# Engineering a nanobody against a bacterial hemerythrin-like metal-binding protein

Target, a bacterial hemerythrin-like metal-binding protein: MSSKLNLIGFTEEYLLDIPEIDEQHKRFFDLLAKIGDAAPDLYKVLDDDEVDAVVDVLDELRDYAMLHFRTEEAYMREVDYPGIAKQKSEHNRFMTDVIRMEAEFMNGSAIPAIKIRNFMHDWYREHILELDKPFSLFYKEKTG

Starting nanobody, numbered sequentially along the chain: EVQLVESGGGLVQAGGSLRLSCVASGITISSSEMAWYRQPPGNERDWVATIFGDIVVYADSVKGRFTVSRDNAKNTLYLQMNSLEPEDTATYYCWDRDNRIWGQGTLVTVSS

Modelled complex:
């Protein structure tokens, strides 16, 4: 099978019908796709320019993830969402894992960039479908 | 301007403990991603640990032996090093990721 099916990209199944959150999800997947532009073969050892380009994309992804998580948590506080503690815990775990993977990618461990990209992609897909979707239904009931 | 000043290095016997300090000026460490690195003699600089908000992440080689903490009132980052081994001998550096600024380093020597 190809080196990970092209699951990178926003699809309609991710829509929550909360416009600000949907736009942020779309932009996250757009940023994630830029890793592929920075290093066309993410399975190989990258040269210095490719490493720098991947790191620049990771900086954008991390900053955007933090903004996005703060936005989601604010919506959850607005409606007193009972699941906010689990959401915060999952957001914190994501950031912890990304910080570790970036440090290992850059310094002292040989993990390939594909591992970081796949982790972020799979985490976001599952998080949206398993945690954000239930929240969006709760949010619509409380605000509708 | 941003400055980071490490201190607390010295000579310690294997199995011993040492606490390093990194005093920051020009930034607020509670809102910064800060890290400890070390450079063994004749080797490349290695990542030790990162702290960002409530998140602390350690390299496997120091996990369980080293602890990062900070005192926000003193704008100081700490590295508590326990169960020291000769391979922990290195110059230890404090690093501010947001500004890409390094401290001057403090030497830790662990004798067998």
């Amino acid at each position: 099978m190809s080196s990970k099916l092209n699951l990178i990209g926003f699809t309609e199944e991710y829509l929550l019908d909360i416009p600000e959150i949907d736009e942020q999800h779309k932009r996250f997947f757009d940023l994630l796709a830029k890793i592929g532009d920075a290093a066309p073969d993410l399975y190989k050892v990258l040269d210095d320019d490719e490493v720098d380009a991947v790191v620049d994309v990771l900086d954008e992804l991390r900053d955007y993830a933090m903004l996005h998580f703060r936005t989601e948590e604010a919506y959850m506080r607005e409606v007193d969402y009972p699941g906010i503690a689990k959401q915060k815990s999952e957001h914190n775990r994501f950031m912890t894992d990304v910080i570790r993977m970036e440090a290992e990618f850059m310094n002292g461990s040989a993990i390939p960039a594909i591992k970081i990209r796949n982790f972020m992609h799979d985490w976001y897909r599952e998080h949206i479908l398993e945690l954000d979707k239930p929240f969006s239904l709760f949010y619509k009931e409380k605000t509708g | 301007e941003v400055q980071l000043v490490e201190s607390g290095g010295g000579l310690v016997q294997a199995g011993g403990s040492l606490r390093l300090s990194c005093v920051a000026s020009g930034i607020t460490i509670s809102s910064s991603e800060m890290a400890w690195y070390r450079q063994p003699p004749g080797n490349e600089r290695d990542w030790v640990a990162t702290i960002f908000g409530d998140i602390v992440v350690y390299a496997d080689s120091v996990k369980g032996r080293f602890t990062v903490s900070r005192d926000n009132a003193k704008n100081t980052l700490y590295l508590q090093m326990n169960s020291l081994e000769p391979e922990d001998t290195a110059t230890y550096y404090c690093w501010d990721r947001d500004n890409r600024i390094w401290g001057q380093g403090t030497l830790v020597t662990v004798s067998s």

All structures and binding changes here are computed by a model that judges predicted interfaces; none is measured.

## CDR2 and the surface around target Ile99

Trial 1 puts glutamine in place of Phe52, a binder CDR2 residue that rests against target Met66 and Ile99. The variant comes out behind the starting design in the prediction. The model finds no reliable placement for it, but a polar amide is plausibly a poor substitute for a ring covering two hydrophobic side chains.

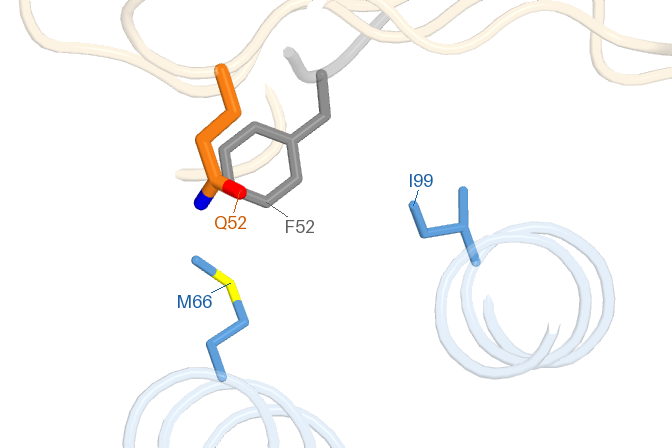
Glutamine (orange) in place of binder Phe52 (gray), with target Met66 and Ile99 in blue. Dashes in these pictures mark polar contacts in a single prediction; a bond that most other predictions lack is treated as absent in the text.

Trial 2 tries glutamate in place of Phe52, at the same contact with target Met66 and Ile99. The substitution is predicted to be deleterious. Glutamate only grazes Ile99 and no longer reaches Met66, again suggesting that this patch prefers a broad nonpolar partner.

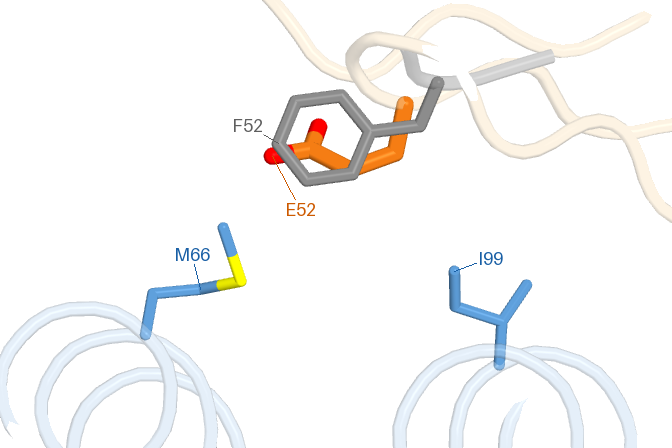
Glutamate in place of binder Phe52, with target Met66 and Ile99.

Trial 3 introduces aspartate in place of Val57, which lies in CDR2 against target Thr96, Ile99 and Arg100. This design falls far behind in the prediction and has no dependable pose. The cost of burying a carboxylate beside Ile99 probably outweighs any attraction to the target's arginine.

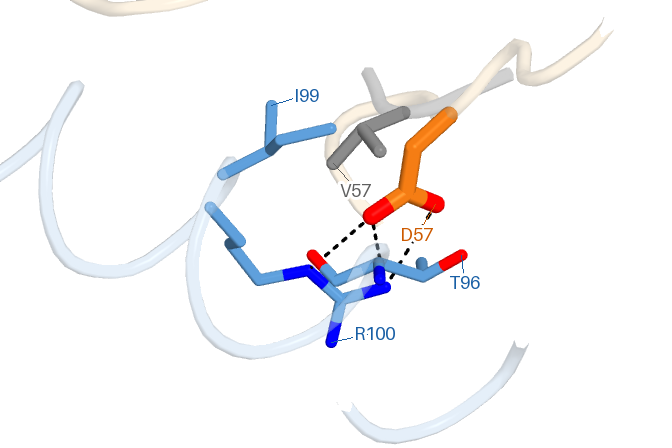
Aspartate in place of binder Val57, with target Thr96, Ile99 and Arg100.

Trial 4 combines valine in place of Phe52, leucine in place of Val57, glutamate in place of Arg97 and valine in place of the binder's Arg100. The original CDR2 pair touches target Ile99, while both arginines, in CDR3, form salt bridges with target Asp59. Together the substitutions are predicted to be strongly deleterious. The complex cannot be modelled with confidence, and no single change can be blamed. Removing two positive charges and adding a negative one near Asp59 is one likely burden.

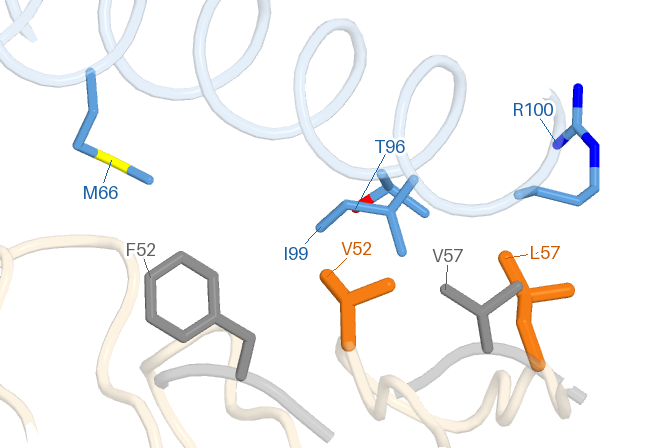
Leucine in place of binder Val57 and valine in place of Phe52, with target Met66, Thr96, Ile99 and Arg100.

Trial 5 sets histidine in place of Val57, opposite target Thr96, Ile99 and Arg100. It comes out behind in the prediction, so the starting design remains the current lead. Histidine touches target Met95, Thr96 and Ile99 and hydrogen-bonds to Thr96, but the nanobody shifts. Binder Ile55 loses contact with Met95 and Thr96, and binder Tyr58 loses its backbone hydrogen bond to target Arg100. The larger side chain seems to make its contacts at its neighbours' expense.

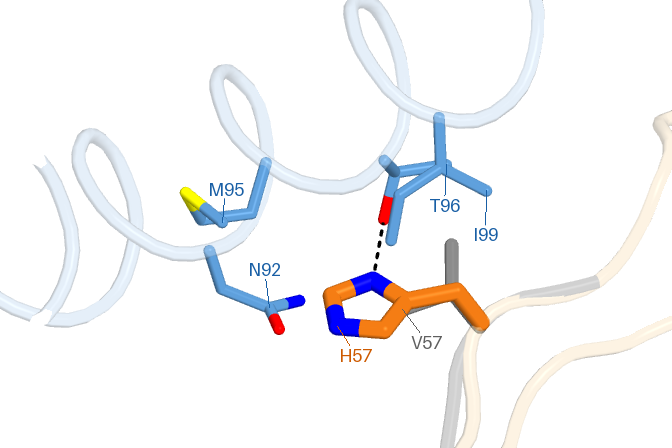
Histidine in place of binder Val57, with the old binder laid onto the new pose beside target Asn92, Met95, Thr96 and Ile99.

## CDR3 and the acidic patch

Trial 6 puts histidine in place of Arg97. This binder arginine forms salt bridges with target Asp59 and Glu102 and also sits near the positive charge of target Arg62. The substitution is predicted to be beneficial and is carried forward. His97 hydrogen-bonds to both acids and lies against Asp59 and target Met106. Elsewhere, binder Phe52 gains contact with Arg62 and binder Arg100 with target Val55. Histidine, usually uncharged, probably satisfies the acids while easing repulsion from Arg62.

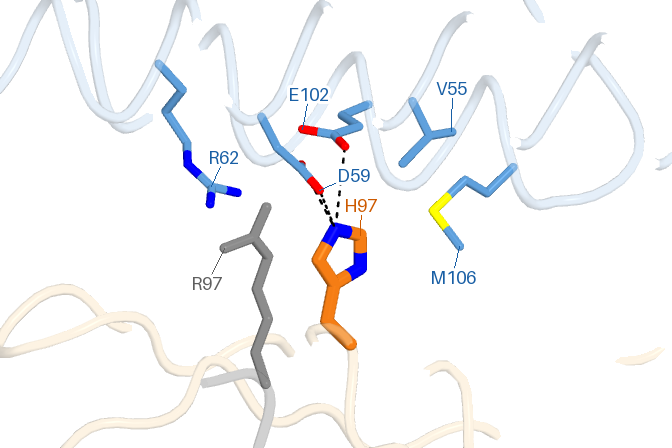
Histidine in place of binder Arg97, with target Val55, Asp59, Arg62, Glu102 and Met106.

Trial 7 introduces phenylalanine in place of the binder's Arg100, which in the current lead touches target Val55 and forms salt bridges with target Asp56 and Asp59. The prediction puts the variant far behind. No trustworthy pose emerges, but a hydrocarbon ring cannot pair with carboxylates, so the lost charge is a likely cause.

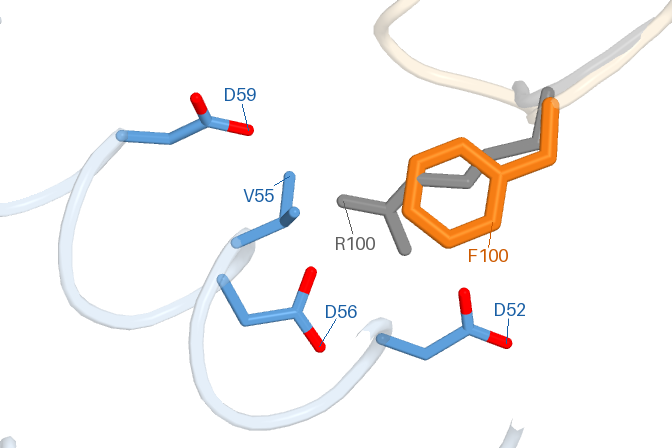
Phenylalanine in place of binder Arg100, with target Asp52, Val55, Asp56 and Asp59.

## The target's methionines and Arg62

Trial 8 tries phenylalanine in place of Ile55, a CDR2 residue that now contacts only target Ile99. This design comes out ahead in the prediction and becomes the current lead. Phe55 keeps that contact and extends to target Asn92 and Met95, while binder Trp47, in the framework, gains a backbone hydrogen bond to target Asn107. The ring probably helps by covering more of the helix surface.

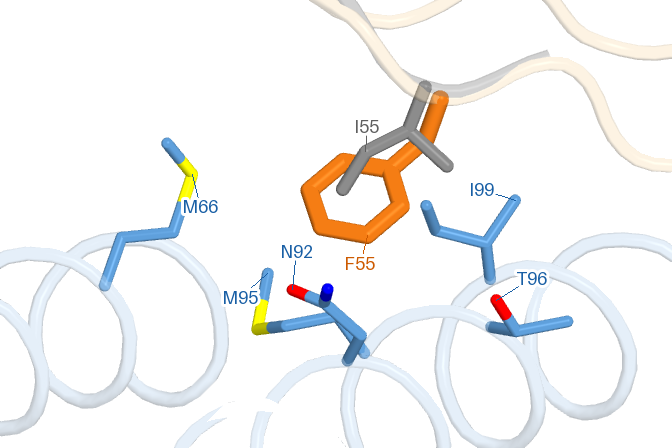
Phenylalanine in place of binder Ile55, with target Met66, Asn92, Met95, Thr96 and Ile99.

Trial 9 brings together lysine in place of Glu33 in CDR1, phenylalanine in place of Thr50 and arginine in place of Tyr58 in CDR2, and phenylalanine in place of His97. Beforehand, Glu33 pairs with target Arg62, Thr50 touches target Ile99, Tyr58 brushes target Arg100, and His97 hydrogen-bonds to target Asp59 and Glu102. The set is predicted to be strongly deleterious.

Lys33 forms a salt bridge with Asp59 and both new rings reach target Ala103, but Arg58 finds no stable partner. The nanobody moves, and its Trp47 loses the contact with Ala103 and the hydrogen bond to target Asn107. This displacement and the loss of histidine's hydrogen bonds may outweigh the gains.

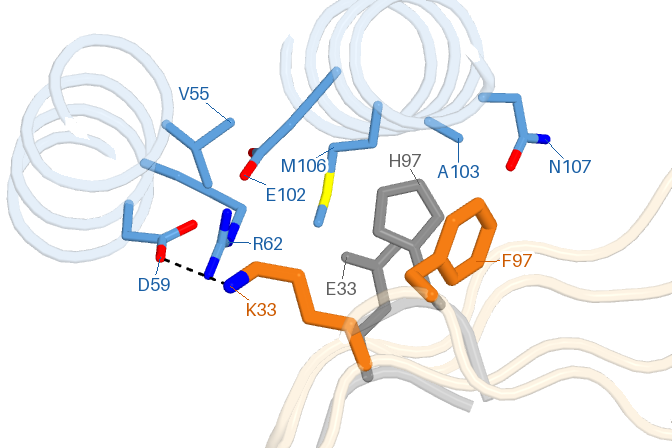
Phenylalanine in place of binder His97 and lysine in place of Glu33, with the old binder laid onto the new pose near target Asp59, Arg62, Ala103 and Met106.

Trial 10 puts methionine in place of Glu33, tryptophan in place of Phe52, glutamate in place of Asp54 and lysine in place of the binder's Arg100. Glu33 pairs with target Arg62 but lies near the like-charged Asp59, and Phe52 touches target Arg62, Met66 and Ile99. Asp54, in CDR2, has no lasting contact, while the arginine now touches target Val55 and pairs with target Asp52 and Asp56. The combination comes out ahead in the prediction, and all four substitutions enter the current lead.

Met33 lies against Arg62 and Ile99, and Trp52 adds target Met95 to the old ring's contacts. Glu54 and Lys100 only skim the target. Binder Phe55 now reaches Met66, and binder Asp46 hydrogen-bonds to target Asn107. Fuller hydrophobic packing and less repulsion near Asp59 are plausible reasons, though no substitution is tested alone.

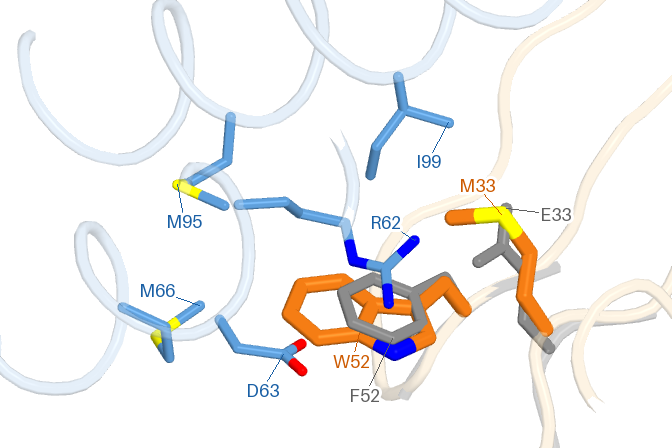
Tryptophan in place of binder Phe52 and methionine in place of Glu33, with target Arg62, Asp63, Met66, Met95 and Ile99.

## CDR2 along the target helix from Asn92 to Arg100

Trial 11 introduces leucine in place of Phe55, whose ring spans target Met66, Asn92, Met95 and Ile99. The change is predicted to be deleterious. Leucine retains only Met95 and Ile99, and binder Asp46 loses its hydrogen bond. New salt bridges, from binder Asp98 to target Arg62 and binder Lys100 to target Asp59, apparently do not compensate. As in trial 8, a ring seems to cover this surface better than a branched chain.

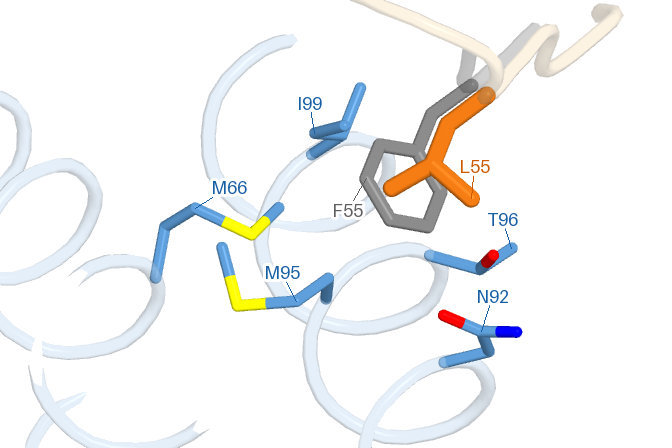
Leucine in place of binder Phe55, with target Met66, Asn92, Met95, Thr96 and Ile99.

Trial 12 combines aspartate in place of Glu54, tyrosine in place of Phe55, phenylalanine in place of Tyr58 and tyrosine in place of Lys100. In the current lead, Glu54 and Lys100 lightly touch target Asn92 and Asp59 respectively, Phe55 covers the methionine patch, and Tyr58 makes a backbone hydrogen bond to target Arg100. The variant comes out behind in the prediction.

Tyr55 adds a contact with target Thr96 and a hydrogen bond to Asn92, and Phe58 preserves the backbone bond. Asp54 has no regular partner, Tyr100 merely grazes the target, and binder Asp46 loses its hydrogen bond. The contacts give no clear explanation, although removing a positive charge beside the acidic patch may contribute.

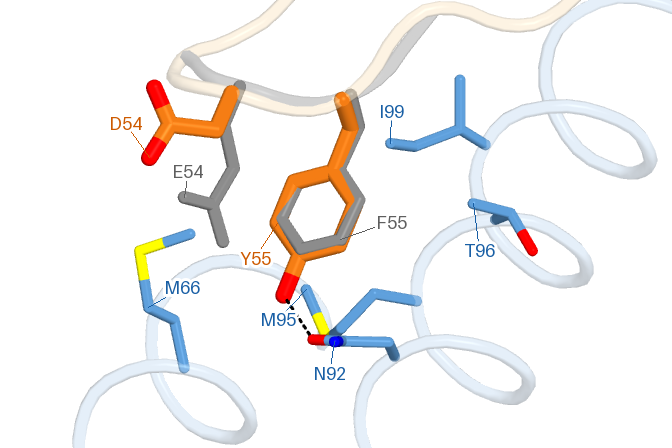
Tyrosine in place of binder Phe55 and aspartate in place of Glu54, with target Met66, Asn92, Met95, Thr96 and Ile99.

Trial 13 sets leucine in place of Phe55, phenylalanine in place of Val57, lysine in place of Tyr58 and phenylalanine in place of His97. The three original CDR2 residues line the target helix from Asn92 to Arg100, and His97 touches target Asp59 and Met106. In the prediction, this design lands far behind the current lead. Its placement is too uncertain to show contacts, but crowding at position 57 and the loss of histidine's hydrogen bond are possible causes.

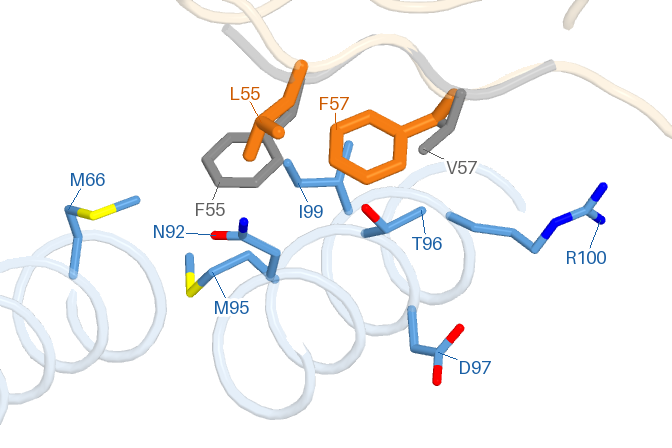
Phenylalanine in place of binder Val57 and leucine in place of Phe55, with the variant laid onto the earlier pose near target Met95, Thr96, Ile99 and Arg100.

Trial 14 tries isoleucine in place of Val57, adding one carbon where valine meets target Thr96, Ile99 and Arg100. The substitution is predicted to be strongly deleterious. Isoleucine touches the same three residues, and although binder Asp46 loses its hydrogen bond, other contacts appear, so the contacts do not account for so large an effect. Together with the other variants here, the result suggests a site closely fitted to valine.

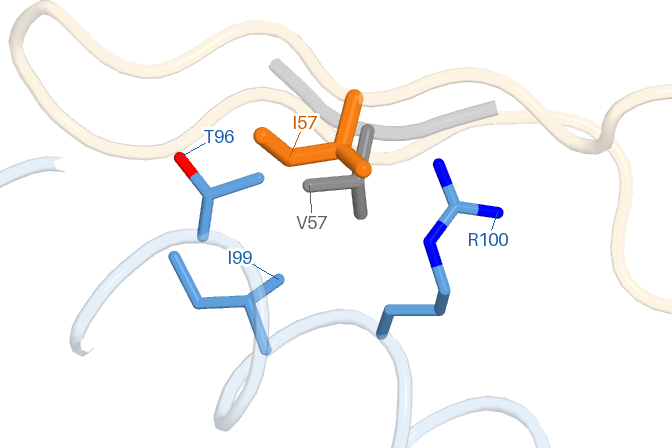
Isoleucine in place of binder Val57, with target Thr96, Ile99 and Arg100.

## The rim and centre of the interface

Trial 15 puts threonine in place of Asn99, a CDR3 residue with no persistent target contact. It is predicted to be neutral, and the current lead keeps asparagine. Threonine likewise finds no partner, which probably explains the indifference. Elsewhere, binder Trp95 gains a contact with target Met106 and binder Met33 loses one with target Ile99.

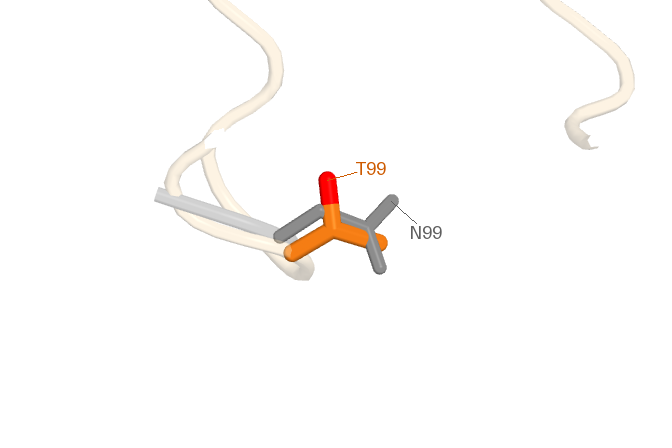
Threonine in place of binder Asn99, with no target residue near enough to be drawn.

Trial 16 combines valine in place of Thr50, aspartate in place of Glu54, leucine in place of Phe55 and tryptophan in place of Tyr58. On the target, the original residues meet Ile99, the edge of Asn92, the methionine patch and Arg100 respectively. The design comes out far behind in the prediction. Val50 still touches Ile99, but Asp54 makes no stable contact, Leu55 loses target Met66 and Asn92, and Trp58 lacks the backbone hydrogen bond. Binder Trp47 also loses its bond to target Asn107. These losses probably add up, despite two new salt bridges from CDR3.

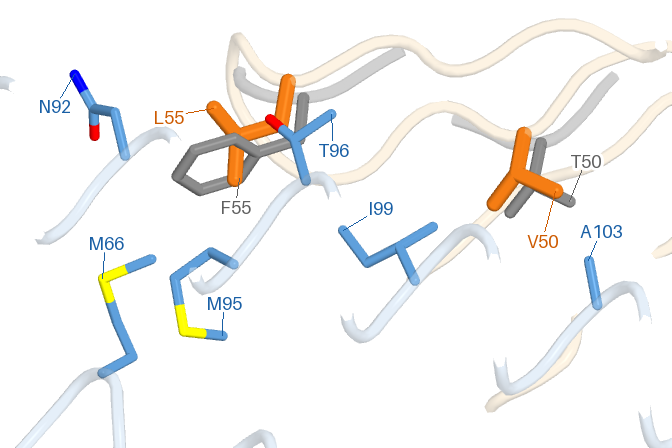
Leucine in place of binder Phe55 and valine in place of Thr50, with target Met66, Asn92, Met95, Thr96, Ile99 and Ala103.

## The whole interface

The best design is that of trial 10, carrying Met33, Trp52, Glu54, Phe55, His97 and Lys100. It comes out far ahead of the starting nanobody in the prediction, and its interface is modelled with confidence.

Final nanobody: EVQLVESGGGLVQAGGSLRLSCVASGITISSSMMAWYRQPPGNERDWVATIWGEFVVYADSVKGRFTVSRDNAKNTLYLQMNSLEPEDTATYYCWDHDNKIWGQGTLVTVSS

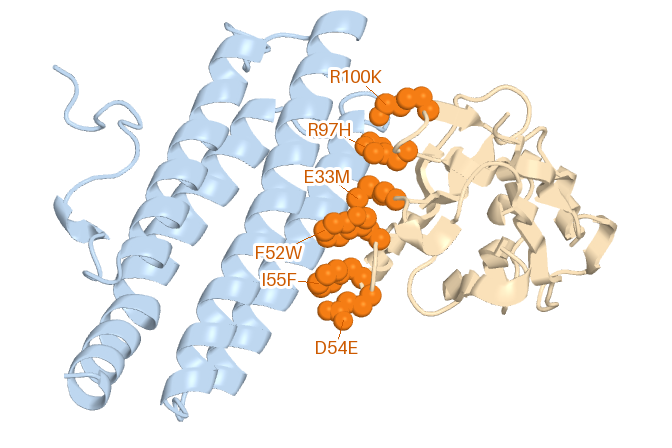
The final complex, with the target pale blue, the binder pale orange and the side chains that differ from the start as orange spheres.

The predictions favor a binder that covers target Met66, Met95 and Ile99 with aromatic rings at positions 52 and 55, beside a compact valine at 57. Phenylalanine at 55 is supported by a single substitution, whereas Trp52 and Met33 are supported only as part of a group. Near target Asp59, they favor a hydrogen-bonding histidine at binder position 97 and, apparently, a positive side chain at 100. Around this core, binder Asp46 and Trp47 engage target Asn107, while binder Tyr58 and Asp60 hold target Arg100 through a backbone hydrogen bond and a salt bridge.

The predictions disfavor glutamine or glutamate at binder position 52, branched aliphatic chains at 55, charge or extra bulk at 57, and phenylalanine at 100. Added salt bridges count for little in these trials when established packing or hydrogen bonds are lost along the way.